# Side-chain substitutions in a nanobody against a bacterial nucleotidyltransferase domain

The site on this bacterial polymerase beta nucleotidyltransferase domain-containing protein places nonpolar side chains close to charges of both signs. A binder must cover the former while compensating any charge it shields from water. The starting binder was a 116-residue nanobody, numbered here sequentially rather than by an antibody scheme. All structures and binding effects were computed, not measured.

Target sequence: MVDKKIVAKVKFFIHKLEKSGLDISSAYFYGSCVSGNAKSHSDIDVAIISKGFTGDIAKDIKTILPALKEADSKIETVRFRPDDFRDENPLVWEIKNKGVRVF

Starting nanobody: EVQLVESGGGLVQAGGSLRLSCAASGSISGIKRMGWYRQAPGKQRVVVASIRSDGDTLYSNSVKGRFTISRDNAKNTVYLQMNSLKPEDTAVYYCWLMDGPYTNYWGQGTQVTVSS

Modelled complex:
Amino acid sequence: MVDKKIVAKVKFFIHKLEKSGLDISSAYFYGSCVSGNAKSHSDIDVAIISKGFTGDIAKDIKTILPALKEADSKIETVRFRPDDFRDENPLVWEIKNKGVRVF
Amino acid sequence: EVQLVESGGGLVQAGGSLRLSCAASGSISGIKRMGWYRQAPGKQRVVVASIRSDGDTLYSNSVKGRFTISRDNAKNTVYLQMNSLKPEDTAVYYCWLMDGPYTNYWGQGTQVTVSS
């Protein structure tokens, strides 16, 4: 379903995040890479769920940025606290139903 | 600023059909995700269906096989064809669209009432 090279890149990224001390509950591919519509220039859309996120976009981007720089510039993240990973959010509903778990 | 206008709601007998429309207007430069939620009296708003700009669809289990979501990307309009309606489908139906992963716009809602 998802390209093996992409899976390897994202697994590397997630392991770097864990080594930095981030407690990751789960992670998913979503978007075009799971729907079969990905192009060679498409972003790799990854959802990350962690109690370590604050809900402040700027702070949470800073938390992941070192690991992201080591991994792949095509990785685009969306970050959720577990309490916010709920079906009332349409993107969460899509991720839960169409996403591919990678962690 | 984006505005959503729903239409097509109404009263219908069980087994009947309705077609909802929702037109998006305003500062729109390409909408990847649109869809429908509904809220029955005394209950929380729940999923109905979603559609991506590439045509990929998702349905709640309660409506699969009876409802069909579609969109016209040129008109920024999403539709919900509702067939084989049941009294349990009675709700206010809200159109939504997503502008980025954190920004949702919601319509004012259109009432659907299915009488037995």

Each trial modified the template, meaning the best design up to that point. Substituted residues always belong to the binder.

## 1. Arg33 to Met

Arg33, in CDR1, packed against target Leu91 and Glu94 and formed a salt bridge with the latter. Introducing Met decreased the predicted affinity. Met33 still touched Glu94 but lost Leu91, and as a neutral residue it could not form the salt bridge, which probably accounted for the decline.

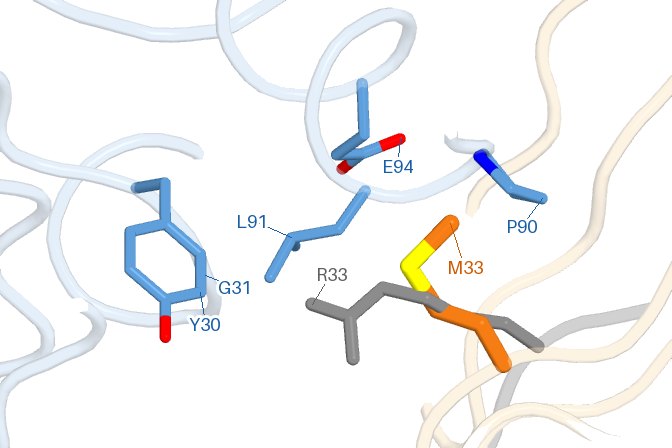
Arg33 to Met near target Leu91 and Glu94, with the old side chain gray, the new one orange and target residues blue. In every panel, a dashed line is a polar contact in that particular model; the discussion ignores those that don't recur across predictions.

## 2. Arg52 to Ser

Arg52, in CDR2, lay against target Gly31 and made a second salt bridge to Glu94. Where Ser replaced it, modelled affinity slipped. Ser52 had no stable contact, and binder Arg33 lost its packing on target Leu91. Serine was presumably too short to offer anything in place of the bridge.

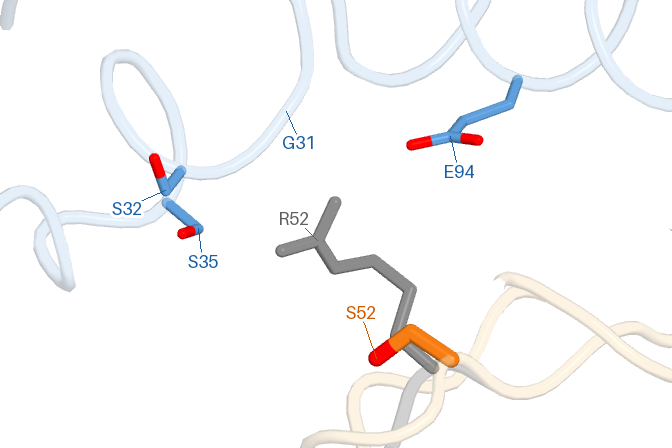
Arg52 to Ser, with target Gly31 and Glu94.

## 3. Ser50 to Trp

Ser50, in CDR2, rested against target Trp93. The Trp variant's predicted grip was looser than the template's. The new ring reached target Trp93, Glu94 and Lys98, but binder Tyr37 lost its packing on target Glu88. Despite the added contacts, the bulk may have disturbed the fit and crowded two charged groups.

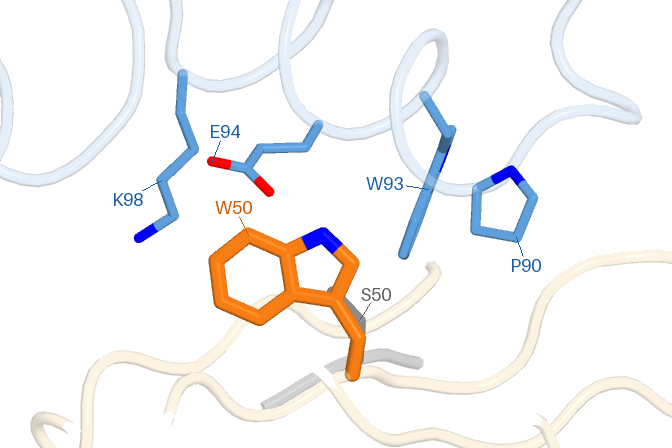
Ser50 to Trp, with target Trp93, Glu94 and Lys98.

## 4. Asn104 to Ser

Asn104, in CDR3, packed against target Pro90. The predicted effect of Ser was stronger binding, and the variant became the template. Ser104 made no persistent contact, so new interactions did not explain the gain. Removing a polar amide from beside the nonpolar proline ring may have helped.

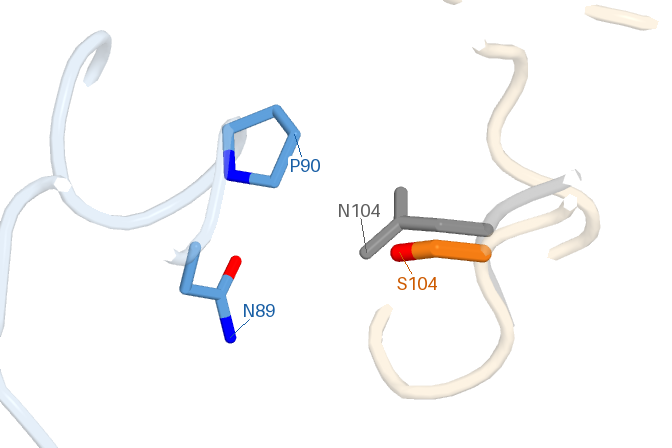
Asn104 to Ser, with target Asn89 and Pro90.

## 5. Ser104 to Leu

The same CDR3 position, now without a stable contact, was changed to Leu. Under this substitution, computed affinity went up, and Leu104 was carried forward. It packed against target Pro90, while binder Trp106 lost that contact. A hydrocarbon side chain plausibly covered the ring without the cost of burying an amide.

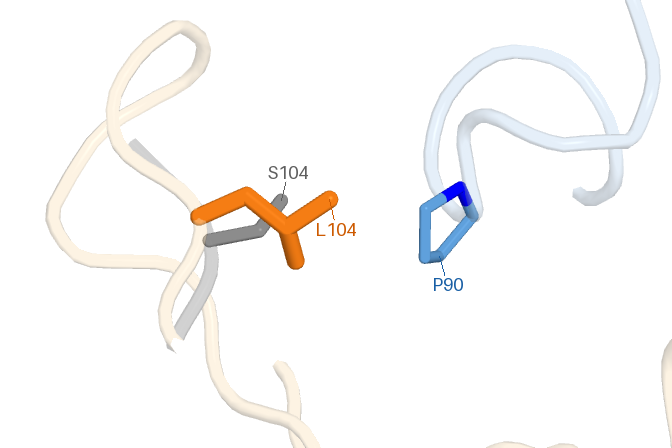
Ser104 to Leu, with target Pro90.

## 6. Asp54 to Pro and Leu58 to Ile

In CDR2, Asp54 hydrogen-bonded to target Asn37, and Leu58 packed against target Trp93, Asn97 and Lys98. Introducing Pro54 and Ile58 decreased the predicted affinity. Pro54 lost the hydrogen bond, Ile58 exchanged Asn97 for Glu94, and binder Ser50 came away from Trp93. Either substitution could have been responsible.

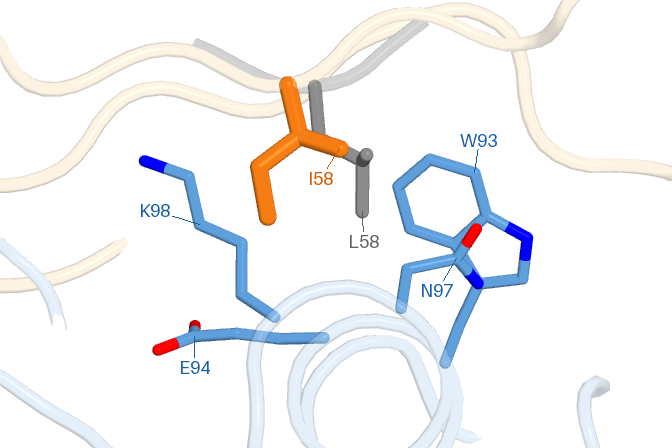
Leu58 to Ile, with target Trp93, Glu94, Asn97 and Lys98.

## 7. Arg33 to Met with Leu104 present

Arg33, still touching target Leu91 and bridging to Glu94, was again changed to Met. In this background, modelled affinity fell sharply. Met33 packed against both residues, which pointed to the missing charge as the main cause. Binder Tyr102 also shifted, losing target Ile57 and a hydrogen bond to Arg79.

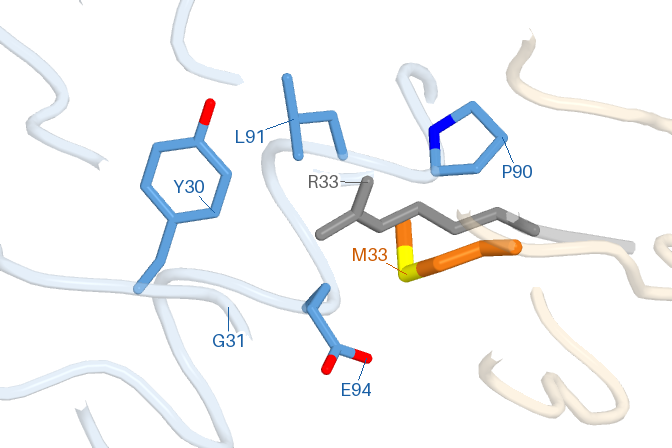
Arg33 to Met, with target Pro90, Leu91 and Glu94.

## 8. Asp56 to Ile and Tyr102 to Asp

Asp56, in CDR2, formed a salt bridge with target Lys98. Tyr102, in CDR3, packed against target Ile57 and Val78 and hydrogen-bonded to the backbone and side chain of Arg79. The double variant's predicted grip was about as tight as before, and the template was retained. Ile56 merely packed against Lys98, while Asp102 kept Ile57 and formed a salt bridge with Arg79. One ion pair may have offset the loss of the other, although the effects were not separated.

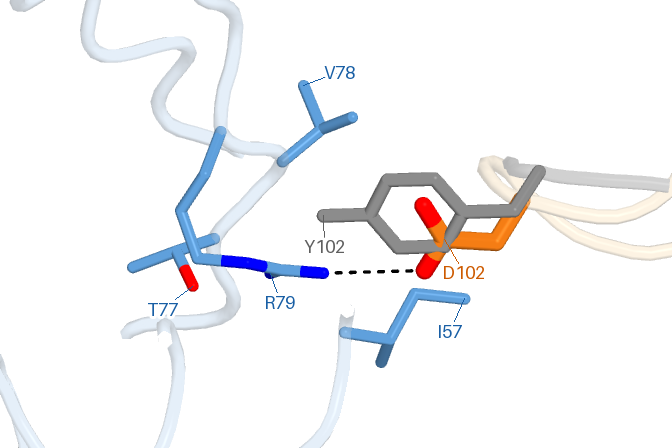
Tyr102 to Asp, with target Ile57, Val78 and Arg79.

## 9. Arg52 to Lys and Pro101 to Leu

Arg52 contacted target Gly31 and Glu94, and Pro101, in CDR3, packed against target Val78. The expected effect of the pair was much weaker binding. Lys52 only grazed Gly31 and made no salt bridge despite its charge, while Leu101 left Val78 and just brushed target Ile57. Shorter reach at 52 or a less constrained CDR3 could each have contributed.

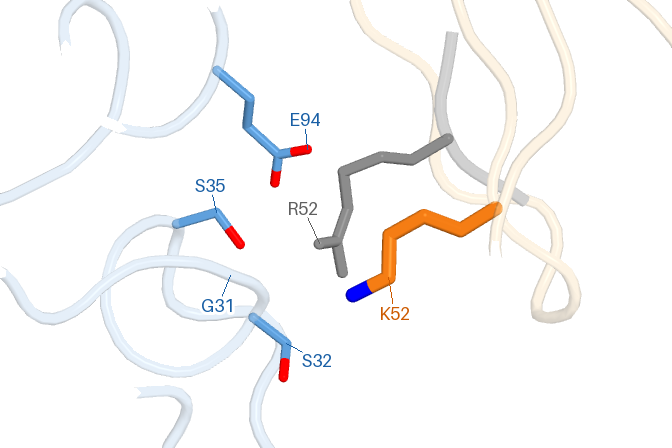
Arg52 to Lys, with target Gly31 and Glu94.

## 10. Lys32 to Leu

Lys32, in CDR1, had no lasting contact with the target. Under substitution by Leu, computed affinity held roughly steady, and the template stayed. Leu32 made no stable contact either, consistent with a position outside the interface.

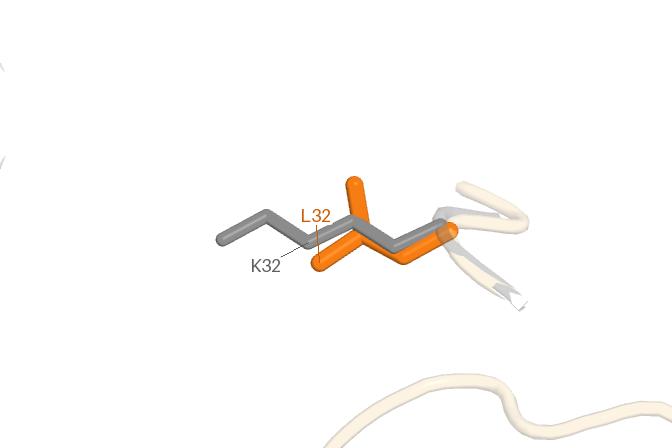
Lys32 to Leu, with no target residue near enough to be drawn.

## 11. Leu58 to Arg

Leu58 lay against target Trp93, Asn97 and Lys98. Introducing Arg greatly decreased the predicted affinity. The complex could not be modelled reliably, so no contacts were assigned. A long cation would plausibly fit this spot poorly and be repelled by Lys98.

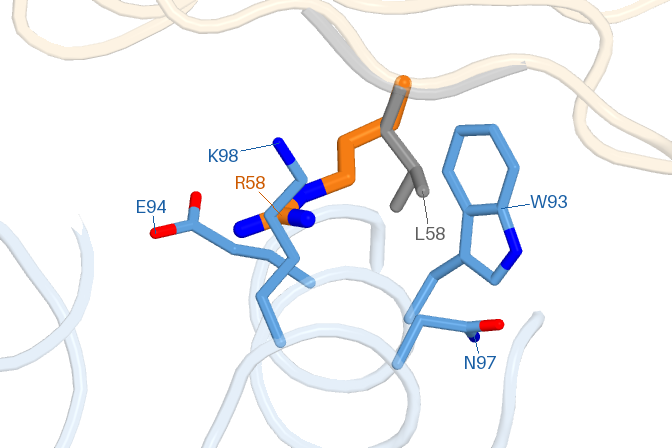
Leu58 to Arg, laid onto the earlier design's pose, with target Trp93, Asn97 and Lys98.

## 12. Leu58 to Ile

Leu58, with the same three partners, was next changed to Ile alone. Where this substitution was made, modelled affinity slipped. Ile58 kept all three and added target Glu94, although binder Asp56 lost its packing on target Lys98. The contacts offered no clear explanation, but branching nearer the backbone may have fitted less well.

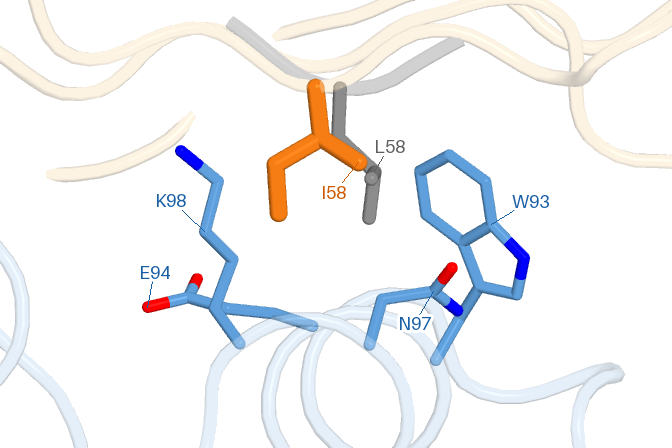
Leu58 to Ile, with target Trp93, Glu94, Asn97 and Lys98.

## 13. Arg33 to Val

Val replaced the arginine that touched target Leu91 and paired with Glu94. The variant's predicted grip was far looser than before. No dependable binding arrangement emerged, possibly because valine supplied neither the charge nor the reach of arginine.

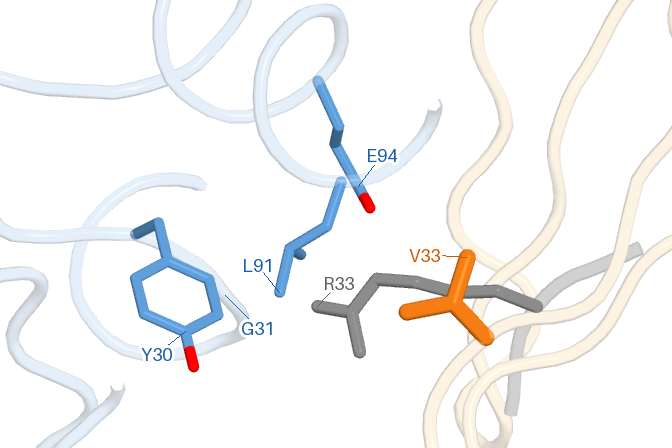
Arg33 to Val, with target Leu91 and Glu94.

## 14. Gly30 to Ser and Arg33 to Ala

In CDR1, Gly30 had no stable contact, whereas Arg33 engaged target Leu91 and Glu94. The predicted effect of the two substitutions was much weaker binding. Ser30 gained no contact, Ala33 scarcely reached Glu94, and binder Tyr102 shifted much as in trial 7. Loss of the arginine was the probable cause, though Ser30 was not tested alone.

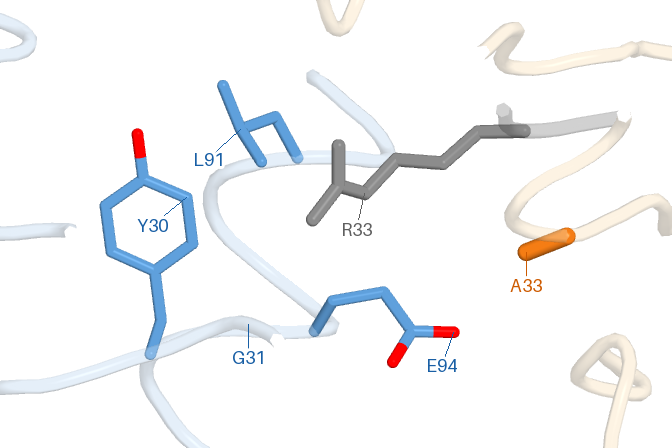
Arg33 to Ala, with target Leu91 and Glu94.

## 15. Arg52 to Leu and Ser53 to Pro

Arg52 touched target Gly31 and bridged to Glu94, while its CDR2 neighbor Ser53 had no lasting contact. Under the paired substitutions, computed affinity went up, and both entered the template. Leu52 packed against target Glu94 and Lys98, and Pro53 made no stable contact. The hydrogen bond from binder Tyr37 moved from the backbone of target Asp87 to that of Glu88.

Unlike Ser or Lys at 52, Leu may have replaced the salt bridge with useful packing, and Pro53 may have stiffened the loop. Neither could be credited alone.

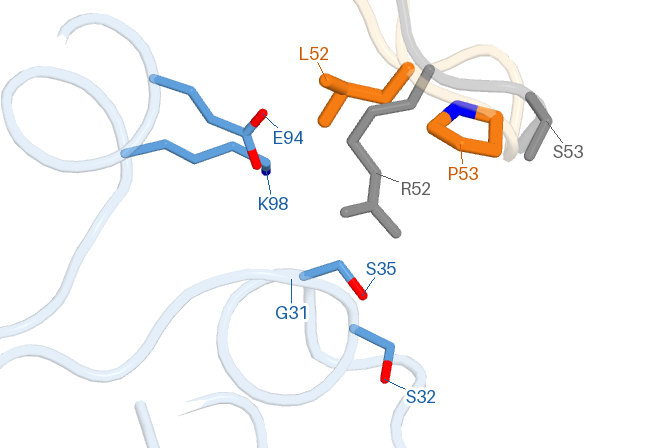
Arg52 to Leu and Ser53 to Pro, with target Gly31, Glu94 and Lys98.

## 16. Arg33 to Ala and Leu52 to Arg

Arg33 touched target Leu91 and now supplied the only salt bridge to Glu94, while Leu52 packed against Glu94 and Lys98. Introducing Ala33 and Arg52 greatly decreased the predicted affinity. Arg52 bridged to Glu94, but Ala33 had no stable contact, and CDR3 lost some packing on target Ile57 and Val78. An arginine at 52 apparently could not stand in for one at 33.

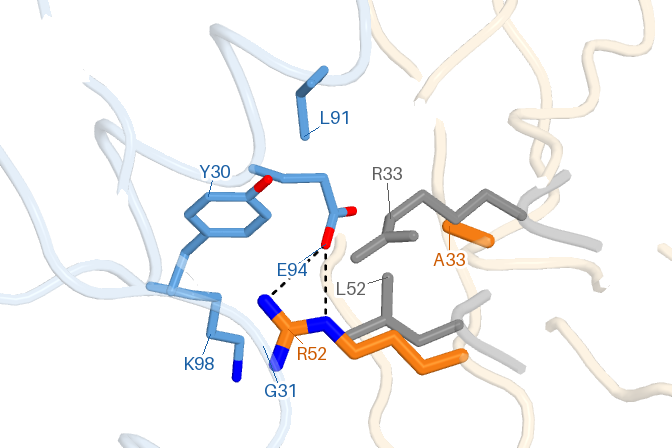
Arg33 to Ala and Leu52 to Arg, with target Leu91, Glu94 and Lys98.

## 17. Arg33 to Thr

Arg33, against target Leu91 and Glu94, was changed to Thr with Leu52 in place. With this substitution, modelled affinity fell sharply. Thr33 made only marginal contact with Glu94, and binder Leu52 lost target Lys98. A short, neutral side chain presumably left the glutamate without a counter-charge.

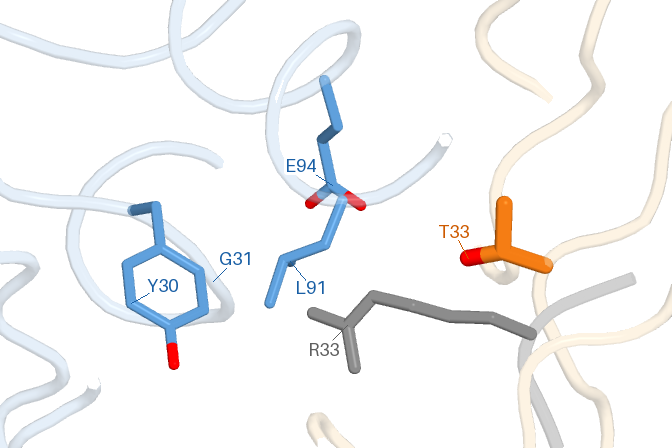
Arg33 to Thr, with target Leu91 and Glu94.

## Final design and requirements of the site

The best design came from trial 15 and differed from the start by Leu52, Pro53 and Leu104. Its predicted binding was far better than the starting nanobody's, and its interface was modelled with confidence.

Final nanobody: EVQLVESGGGLVQAGGSLRLSCAASGSISGIKRMGWYRQAPGKQRVVVASILPDGDTLYSNSVKGRFTISRDNAKNTVYLQMNSLKPEDTAVYYCWLMDGPYTLYWGQGTQVTVSS

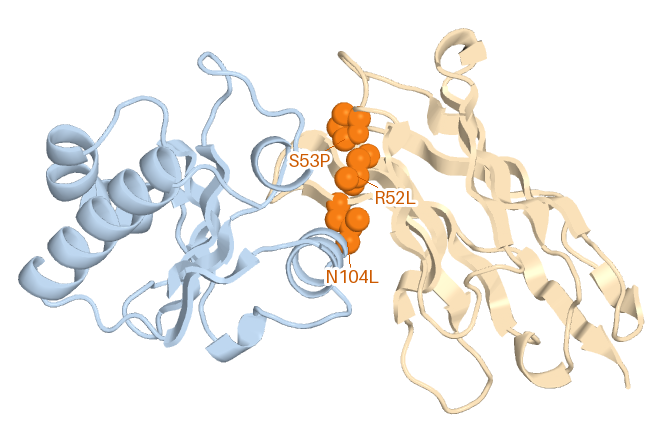
The final complex, with the target pale blue, the binder pale orange and the side chains that differ from the start as orange spheres.

The predictions favored a long, positive side chain at binder position 33, paired with target Glu94 and resting on Leu91. Every variant lacking Arg33 fared worse. They also favored nonpolar cover nearby: Leu104 on target Pro90, Leu58 on Trp93 and Lys98, and Leu52, tested only together with Pro53, on Glu94 and Lys98. Binder Tyr37, Val47, Trp96 and Met98 also covered Pro90 but were never varied.

At the edges, binder Asp56 paired with target Lys98, and binder Pro101 and Tyr102 engaged the target strand bearing Val78 and Arg79. A joint change at 56 and 102 was tolerated without predicted gain, as was Leu at 32. The predictions argued against a neutral residue at 33, the bulk of Trp at 50, Ser at 52, and either Ile or Arg at 58.